# Side-chain swaps in a nanobody against a YdhG-like protein

The target is a YdhG-like domain-containing protein from Bernardetia.

Target sequence, possibly a single domain: MKKSEAVSEYFFKQEKYQNELFYLRKLIFEQLPNVKESIKWKMPFYDYQKKPLLYLRPIKENLIIGFMDGANLEDEEHLFAQKSLSLKRIRYLYFPQIIEQENIENLTEKEIEIQNKELQLFEQNFCKMLQKATIFIDNKSANS

Starting nanobody, numbered sequentially along the chain: EVQLVESGGGLVQAGGSLRLSCVASGITISKQLMAWYRQPPGNERDWVATIFLVRLRYADSVKGRFTVSRDNAKNTLYLQMNSLEPEDTATYYCWDGFSEIWGQGTLVTVSS

Co-folded model of the target and the binder:
């Protein structure tokens, strides 16, 4: 689906997490081809069925993925990183830390294995929570 | 300016192999989200494979037969296609996820 130039410009301005942001965008659109992206409150937002689904927020130590209805989603595996009473509905995933090298060819075989496993697990967990979030939004729309 | 140039397409018999190349300029591919797509005749462009850092992902239809790799010294992305089937006939495109630039494509024809 159509990607926002404003979101692209936001991604290109990031000193950290640029690669991760583009990767998340690709994962989001693979799962949700009709999702809408935009810049709201100076960060990328993704709307499913015209309702806020999630946002992406790079901060100094982490790249945060904020699920707008996260508190309403089953999280038996404890995938969300924090629970905050001041953010009643929002729950976070963190993108895994990437072993940074000037050239990925300099990574050891063990580092490659660890990083690949962490990325694969994150992909599975992110897509699982994404599906739960869209189902929640679908159910809410059907009852309204 | 980002440019992607694919090569290595051609006519091959079913069961054969081809290696496609995508030479990049204007970007350093080791840091980029890159992918291969293909467009069968008369159809839409389909995702084939993605490379992000050390993570490789493949469409189910090509798993076990196709392999993505890269040569950072040559700034080149490869697609090794083995056990080709007539259904693999398509124009294959290299894609850069940052600029969203496509190559011109290289035609692969698999005859029965």
């Amino acid at each position: 689906m159509k990607k926002s130039e404003a979101v692209s410009e936001y991604f290109f301005k990031q000193e950290k997490y640029q690669n991760e942001l583009f990767y998340l965008r690709k994962l989001i659109f693979e799962q949700l081809p009709n999702v809408k992206e935009s810049i709201k409150w100076k960060m990328p937002f993704y709307d499913y069925q015209k309702k806020p689904l999630l946002y992406l927020r790079p901060i100094k130590e982490n790249l945060i993925i904020g699920f707008m209805d996260g508190a309403n989603l089953e999280d038996e595996e404890h995938l969300f990183a924090q629970k905050s009473l001041s953010l009643k509905r929002i729950r976070y995933l963190y993108f895994p830390q990437i072993i940074e090298q000037e050239n990925i060819e300099n990574l050891t075989e063990k580092e490659i294995e660890i990083q690949n496993k962490e990325l694969q697990l994150f992909e599975q967990n992110f897509c699982k929570m994404l599906q739960k979030a869209t189902i929640f939004i679908d159910n809410k729309s059907a009852n309204s | 300016e980002v440019q992607l140039v694919e090569s290595g397409g051609g006519l091959v018999q079913a069961g054969g192999s081809l290696r496609l190349s995508c030479v990049a300029s204007g970007i350093t591919i080791s840091k980029q989200l890159m992918a291969w797509y293909r467009q069968p005749p008369g159809n839409e462009r389909d995702w084939v494979a993605t490379i992000f850092l050390v993570r490789l992902r493949y469409a189910d239809s090509v798993k076990g037969r196709f392999t993505v790799s890269r040569d950072n010294a040559k700034n080149t992305l490869y697609l090794q296609m083995n056990s080709l089937e007539p259904e693999d006939t398509a124009t294959y495109y290299c894609w850069d996820g940052f600029s969203e630039i496509w190559g011109q494509g290289t035609l692969v024809t698999v005859s029965s």

All structures and binding changes described here are computer predictions, not laboratory measurements.

## Design 1: L33I, S99E and E100D

In the variant with L33I, S99E and E100D, the binder's predicted hold on the target is far weaker. In the starting nanobody, CDR1 residue L33 rests against target F22, Y23 and K26. In CDR3, S99 grazes target F12, and E100 forms salt bridges with target K3 and R25.

The shorter aspartate may struggle to reach those charges, but the variant has no reliable pose, and this result cannot separate the three swaps. The starting nanobody remains the template, meaning the best design so far, on which each new one is built.

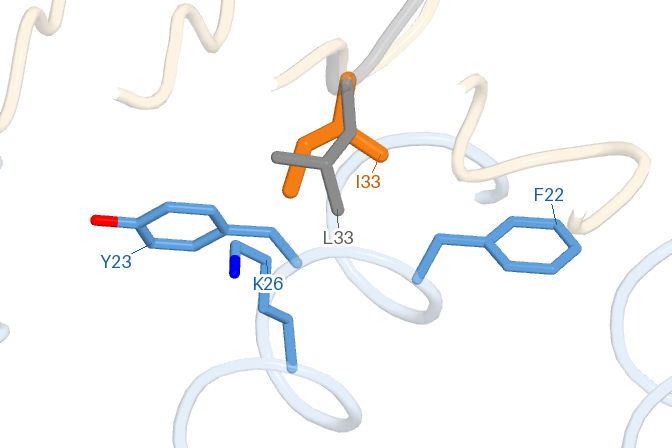
L33I beside target F22, Y23 and K26, with the old side chain in gray, the new one in orange and target residues in blue. These views use one predicted model apiece and draw its polar contacts as dashes; only those that persist from model to model count as bonds in the text.

## Design 2: L33Y

Following L33Y, the complex is predicted to be far less stable. Leucine's contacts with target F22, Y23 and K26 have no trustworthy counterpart, because the variant cannot be placed with confidence. Tyrosine's ring may be too large for the space. L33 stays.

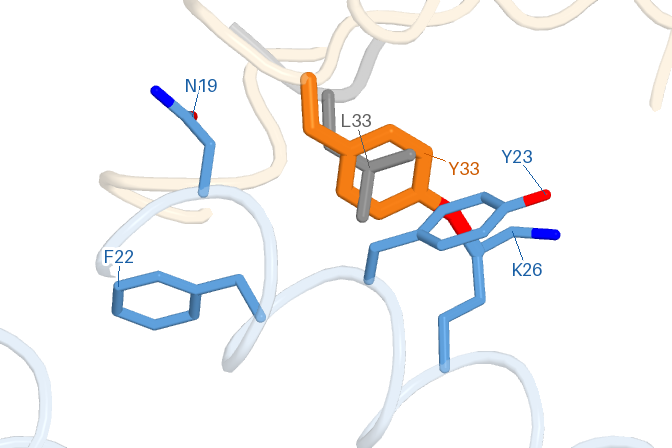
L33Y with target N19, F22, Y23 and K26.

## Design 3: E100M

Relative to the template, E100M is expected to bind far worse. Methionine has roughly glutamate's length but no charge to pair with target K3 and R25. Losing those salt bridges is a plausible cause, although the new pose is uncertain. The binder keeps E100.

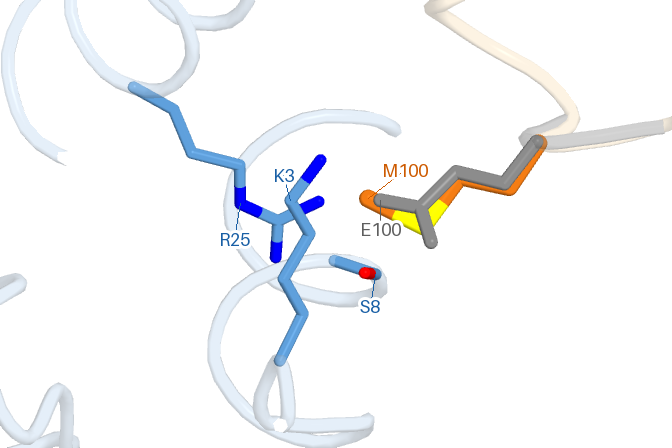
Binder E100M, laid onto the earlier design's pose, with target K3, S8 and R25.

## Design 4: F52Y

In the F52Y variant, the binder's modelled hold is weaker. F52, in CDR2, nestles among target N19, E20, Y23, F95 and L119. Tyrosine adds only a hydroxyl, which may be costly to bury in this partly hydrophobic site, but there is no dependable pose to confirm it. F52 stays.

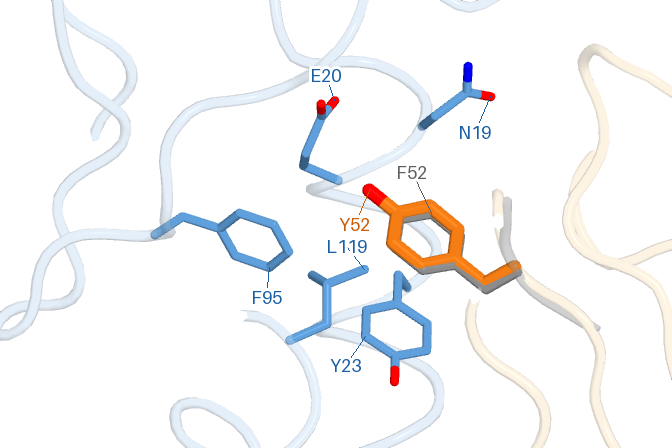
F52Y among target N19, E20, Y23, F95 and L119.

## Design 5: F98P

Following F98P, the computed complex is more stable. In CDR3, phenylalanine touches target F12, Q18, N19 and F22, whereas proline reaches only F12 and F22. Binder K31 also loses its backbone hydrogen bond to target N19.

These losses do not explain the gain. Proline restricts the backbone, so it may steady the loop in a suitable shape while keeping contact with the two aromatic rings. F98P joins the template.

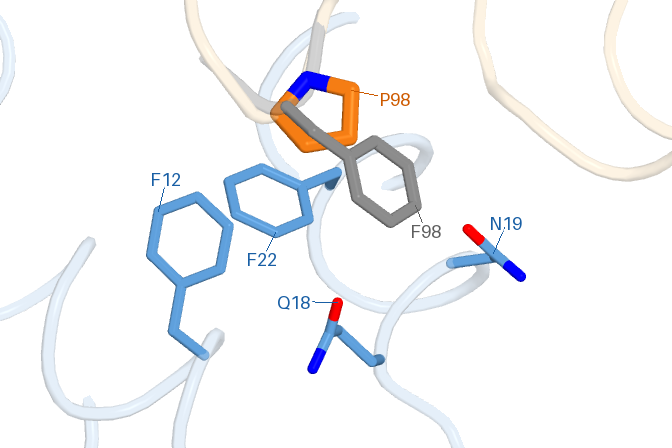
F98P with target F12, Q18, N19 and F22.

## Design 6: V54S

Relative to the template, V54S is predicted to bind far worse. This CDR2 valine lies against target I104, I112, Q115 and N116. Serine hydrogen-bonds to target Q115 but leaves both isoleucines. Elsewhere, binder Q32 and L33 gain hydrogen bonds to target N19, and binder P98 loses target F12.

The new polar bonds apparently cannot make up for the lost hydrophobic packing. V54 stays.

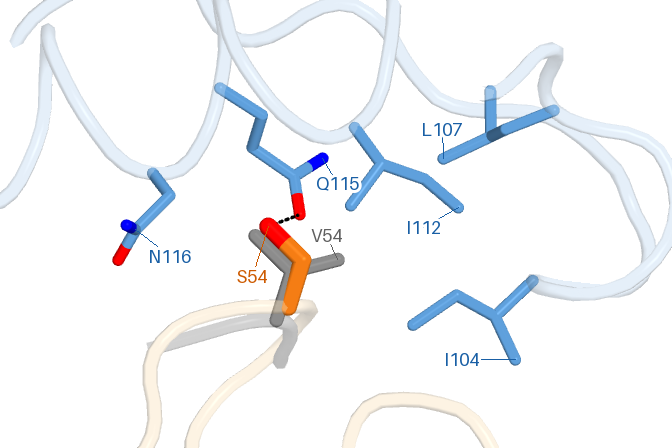
V54S with target I104, L107, I112, Q115 and N116.

## Design 7: R55Y

In the R55Y variant, the binder's predicted hold is weaker. R55, in CDR2, runs along target L119, Q120 and E123 and forms a salt bridge with E123. The uncharged tyrosine meets only target N116 and L119.

Other contacts rearrange: binder R57 moves its salt bridge from target E30 to E123, and binder T50 replaces Y37 as the hydrogen-bond partner of target K26. The net loss of a charge pair may contribute to the decline. The template is unchanged.

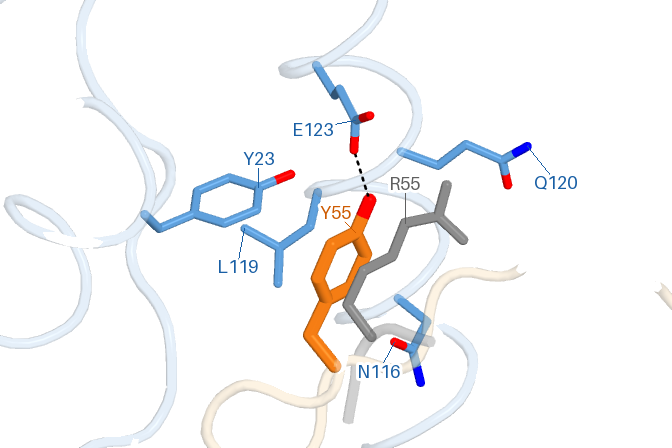
R55Y with target Y23, N116, L119, Q120 and E123.

## Design 8: Q32S, F52W and R55W

Following Q32S, F52W and R55W, the modelled complex is far less stable. Position 32, in CDR1, only skims target N19 before and after. W52 gains target I98 but loses Y23 and L119. W55 lies against target Y23, N116 and L119, without the E123 salt bridge.

Binder L33, Y37 and T50 all lose target K26, although binder W47 picks it up. Two bulky tryptophans may distort the fit, but no single swap can be blamed. None is kept.

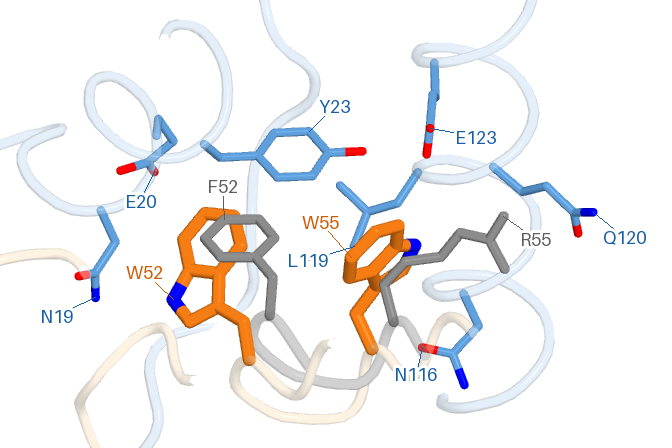
F52W and R55W with target N19, E20, Y23, N116, L119, Q120 and E123.

## Design 9: Q32R

Relative to the template, Q32R is expected to bind better. Arginine, like glutamine, only brushes target N19, so the contacts leave the gain unexplained. A longer-range attraction to the target's acidic residues is one possibility. The template now carries Q32R and F98P.

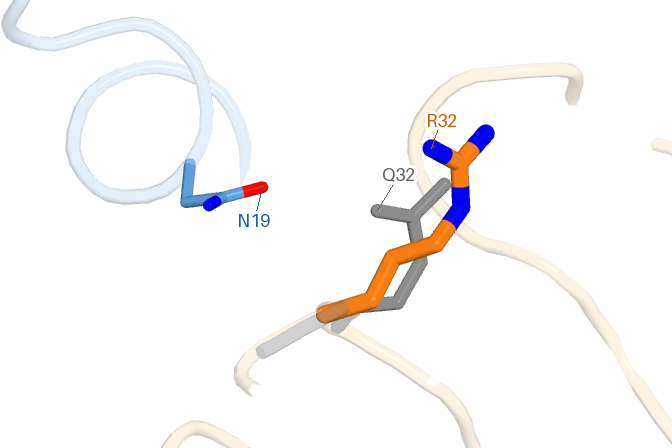
Q32R beside target N19.

## Design 10: L33I, L53R and V54S

With L33I, L53R and V54S, the binder's computed hold is far weaker. I33 keeps target F22 and Y23 but loses K26, as do binder Y37 and T50. In CDR2, R53 retains leucine's contact with target I98 and adds a salt bridge to target E20. S54 touches target I104 and hydrogen-bonds to Q115, but loses I112 and N116.

V54S is the leading suspect because it is also damaging alone. The template stays as it is.

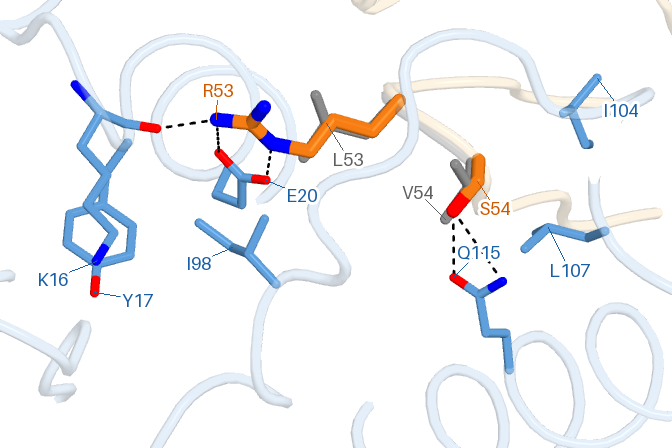
V54S and L53R, with the old binder laid onto the new pose, near target K16, Y17, E20, I98, I104, L107 and Q115.

## Design 11: L33I

Following L33I alone, the complex is predicted to be about equally stable. Isoleucine matches leucine in size and meets the same target residues, F22, Y23 and K26. This suggests that the losses in designs 1 and 10 depend on the accompanying swaps. With no clear gain, the template keeps leucine.

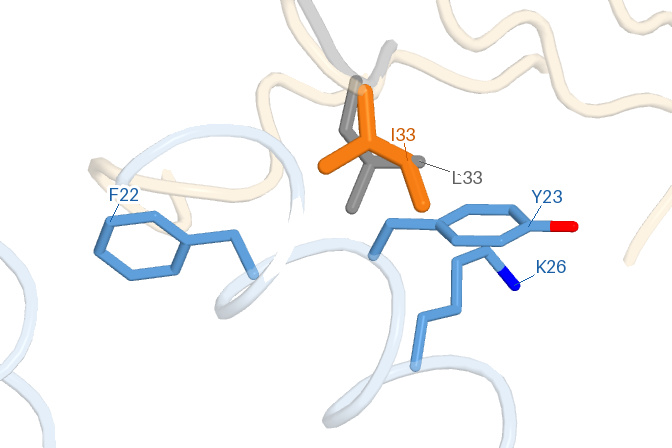
L33I with target F22, Y23 and K26.

## Design 12: L33I, L53R and R55Y

Relative to the template, the combination of L33I, L53R and R55Y is predicted to bind better. I33 preserves leucine's contacts. R53 still touches target I98 and adds salt bridges to target E20 and E100, which leucine cannot form. Y55 spreads across target Y23, N116, L119, Q120 and E123, replacing the E123 salt bridge with a hydrogen bond.

Binder K31 now pairs with target E100, and binder R57 bridges to target E123 while keeping E30. Binder V54 exchanges target Q115 and N116 for L107.

On earlier templates, R55Y alone is harmful and L33I neutral. That points to L53R or to cooperation among the swaps, but no design isolates L53R. All three enter the template.

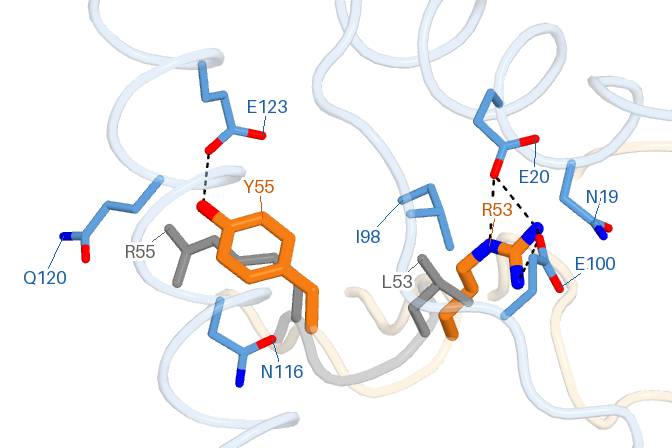
R55Y and L53R with target N19, E20, I98, E100, N116, Q120 and E123.

## Design 13: I33T

In the I33T variant, the binder's modelled hold is essentially unchanged. The smaller threonine keeps target K26 but loses F22 and Y23, and binder Y55 no longer lies against target E123. New hydrogen bonds, from binder T50 to target K26 and from the V54 backbone to target N116, may compensate. I33 stays.

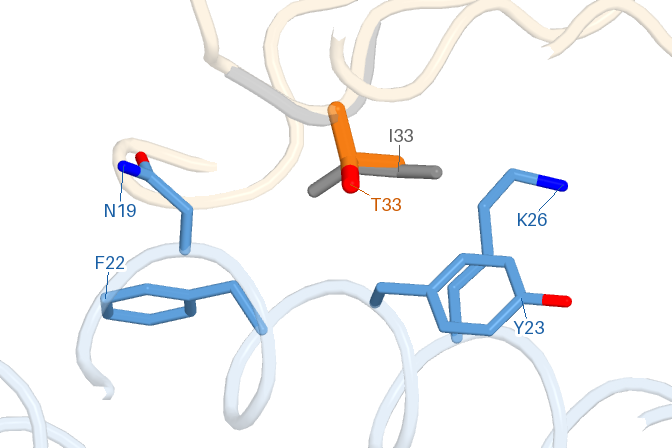
I33T with target N19, F22, Y23 and K26.

## Design 14: I33F

Following I33F, the computed complex is far less stable. Phenylalanine keeps isoleucine's partners and adds target N19, but the binder shifts on the target. Despite some new contacts, binder K31, T50 and V54 lose interactions with target Q101, K26 and I112, respectively.

Together with L33Y, this suggests that an aromatic ring here is too bulky for the rest of the interface to stay seated. The swap is dropped.

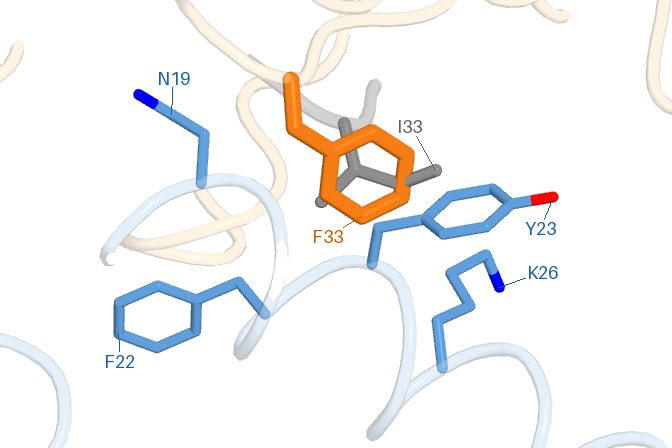
I33F with target N19, F22, Y23 and K26.

## Design 15: I33E

Relative to the template, I33E is expected to bind far worse. Glutamate forms a salt bridge with target K26 and still touches Y23, but loses F22, while binder T50 loses target K26. Stripping water from a charge beside aromatic rings probably costs more than the bridge returns. I33 stays.

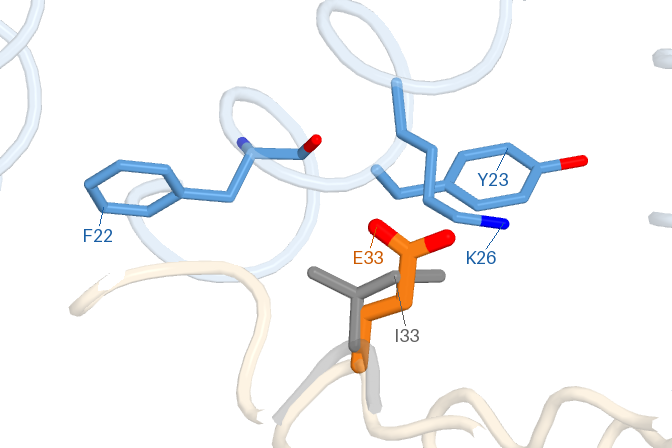
I33E with target F22, Y23 and K26.

## What this target wants from a binder

The best overall is design 12, which carries Q32R, L33I, L53R, R55Y and F98P. Its interface is modelled with confidence, and it is predicted to bind far better than the starting nanobody.

Final sequence: EVQLVESGGGLVQAGGSLRLSCVASGITISKRIMAWYRQPPGNERDWVATIFRVYLRYADSVKGRFTVSRDNAKNTLYLQMNSLEPEDTATYYCWDGPSEIWGQGTLVTVSS

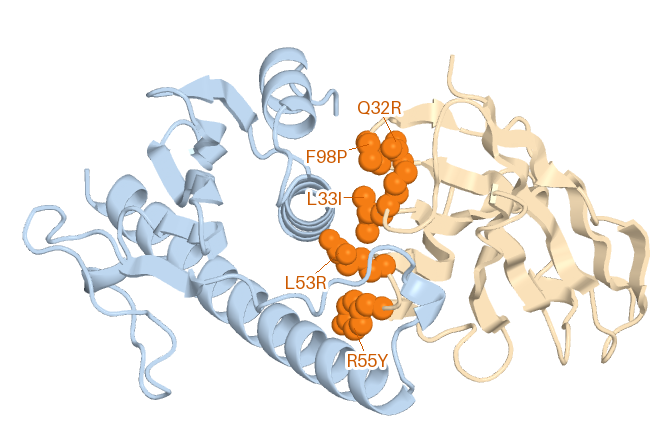
The final complex, with the target in pale blue, the binder in pale orange and side chains that differ from the start as orange spheres.

Against target F22, Y23 and K26, the predictions favor a modest, uncharged side chain at binder position 33. Leucine, isoleucine and threonine all serve, while aromatic rings and glutamate fare badly. Binder Y37, T50 and W95 also surround target K26. For the other hydrophobic contacts, the predictions prefer phenylalanine to tyrosine at binder position 52, valine to serine at 54, and proline to phenylalanine at 98.

Around this packing, they favor complementary charges: binder E100 with target K3 and R25, binder R53 with target E20 and E100, binder K31 with target E100, and binder R57 with target E30 and E123. Arginine is also preferred at binder position 32, for no evident contact reason, and tyrosine at 55 is supported only alongside I33 and R53.

The predictions argue against crowding binder position 33, removing the charge at binder position 100, and giving up hydrophobic packing for a new hydrogen bond or salt bridge.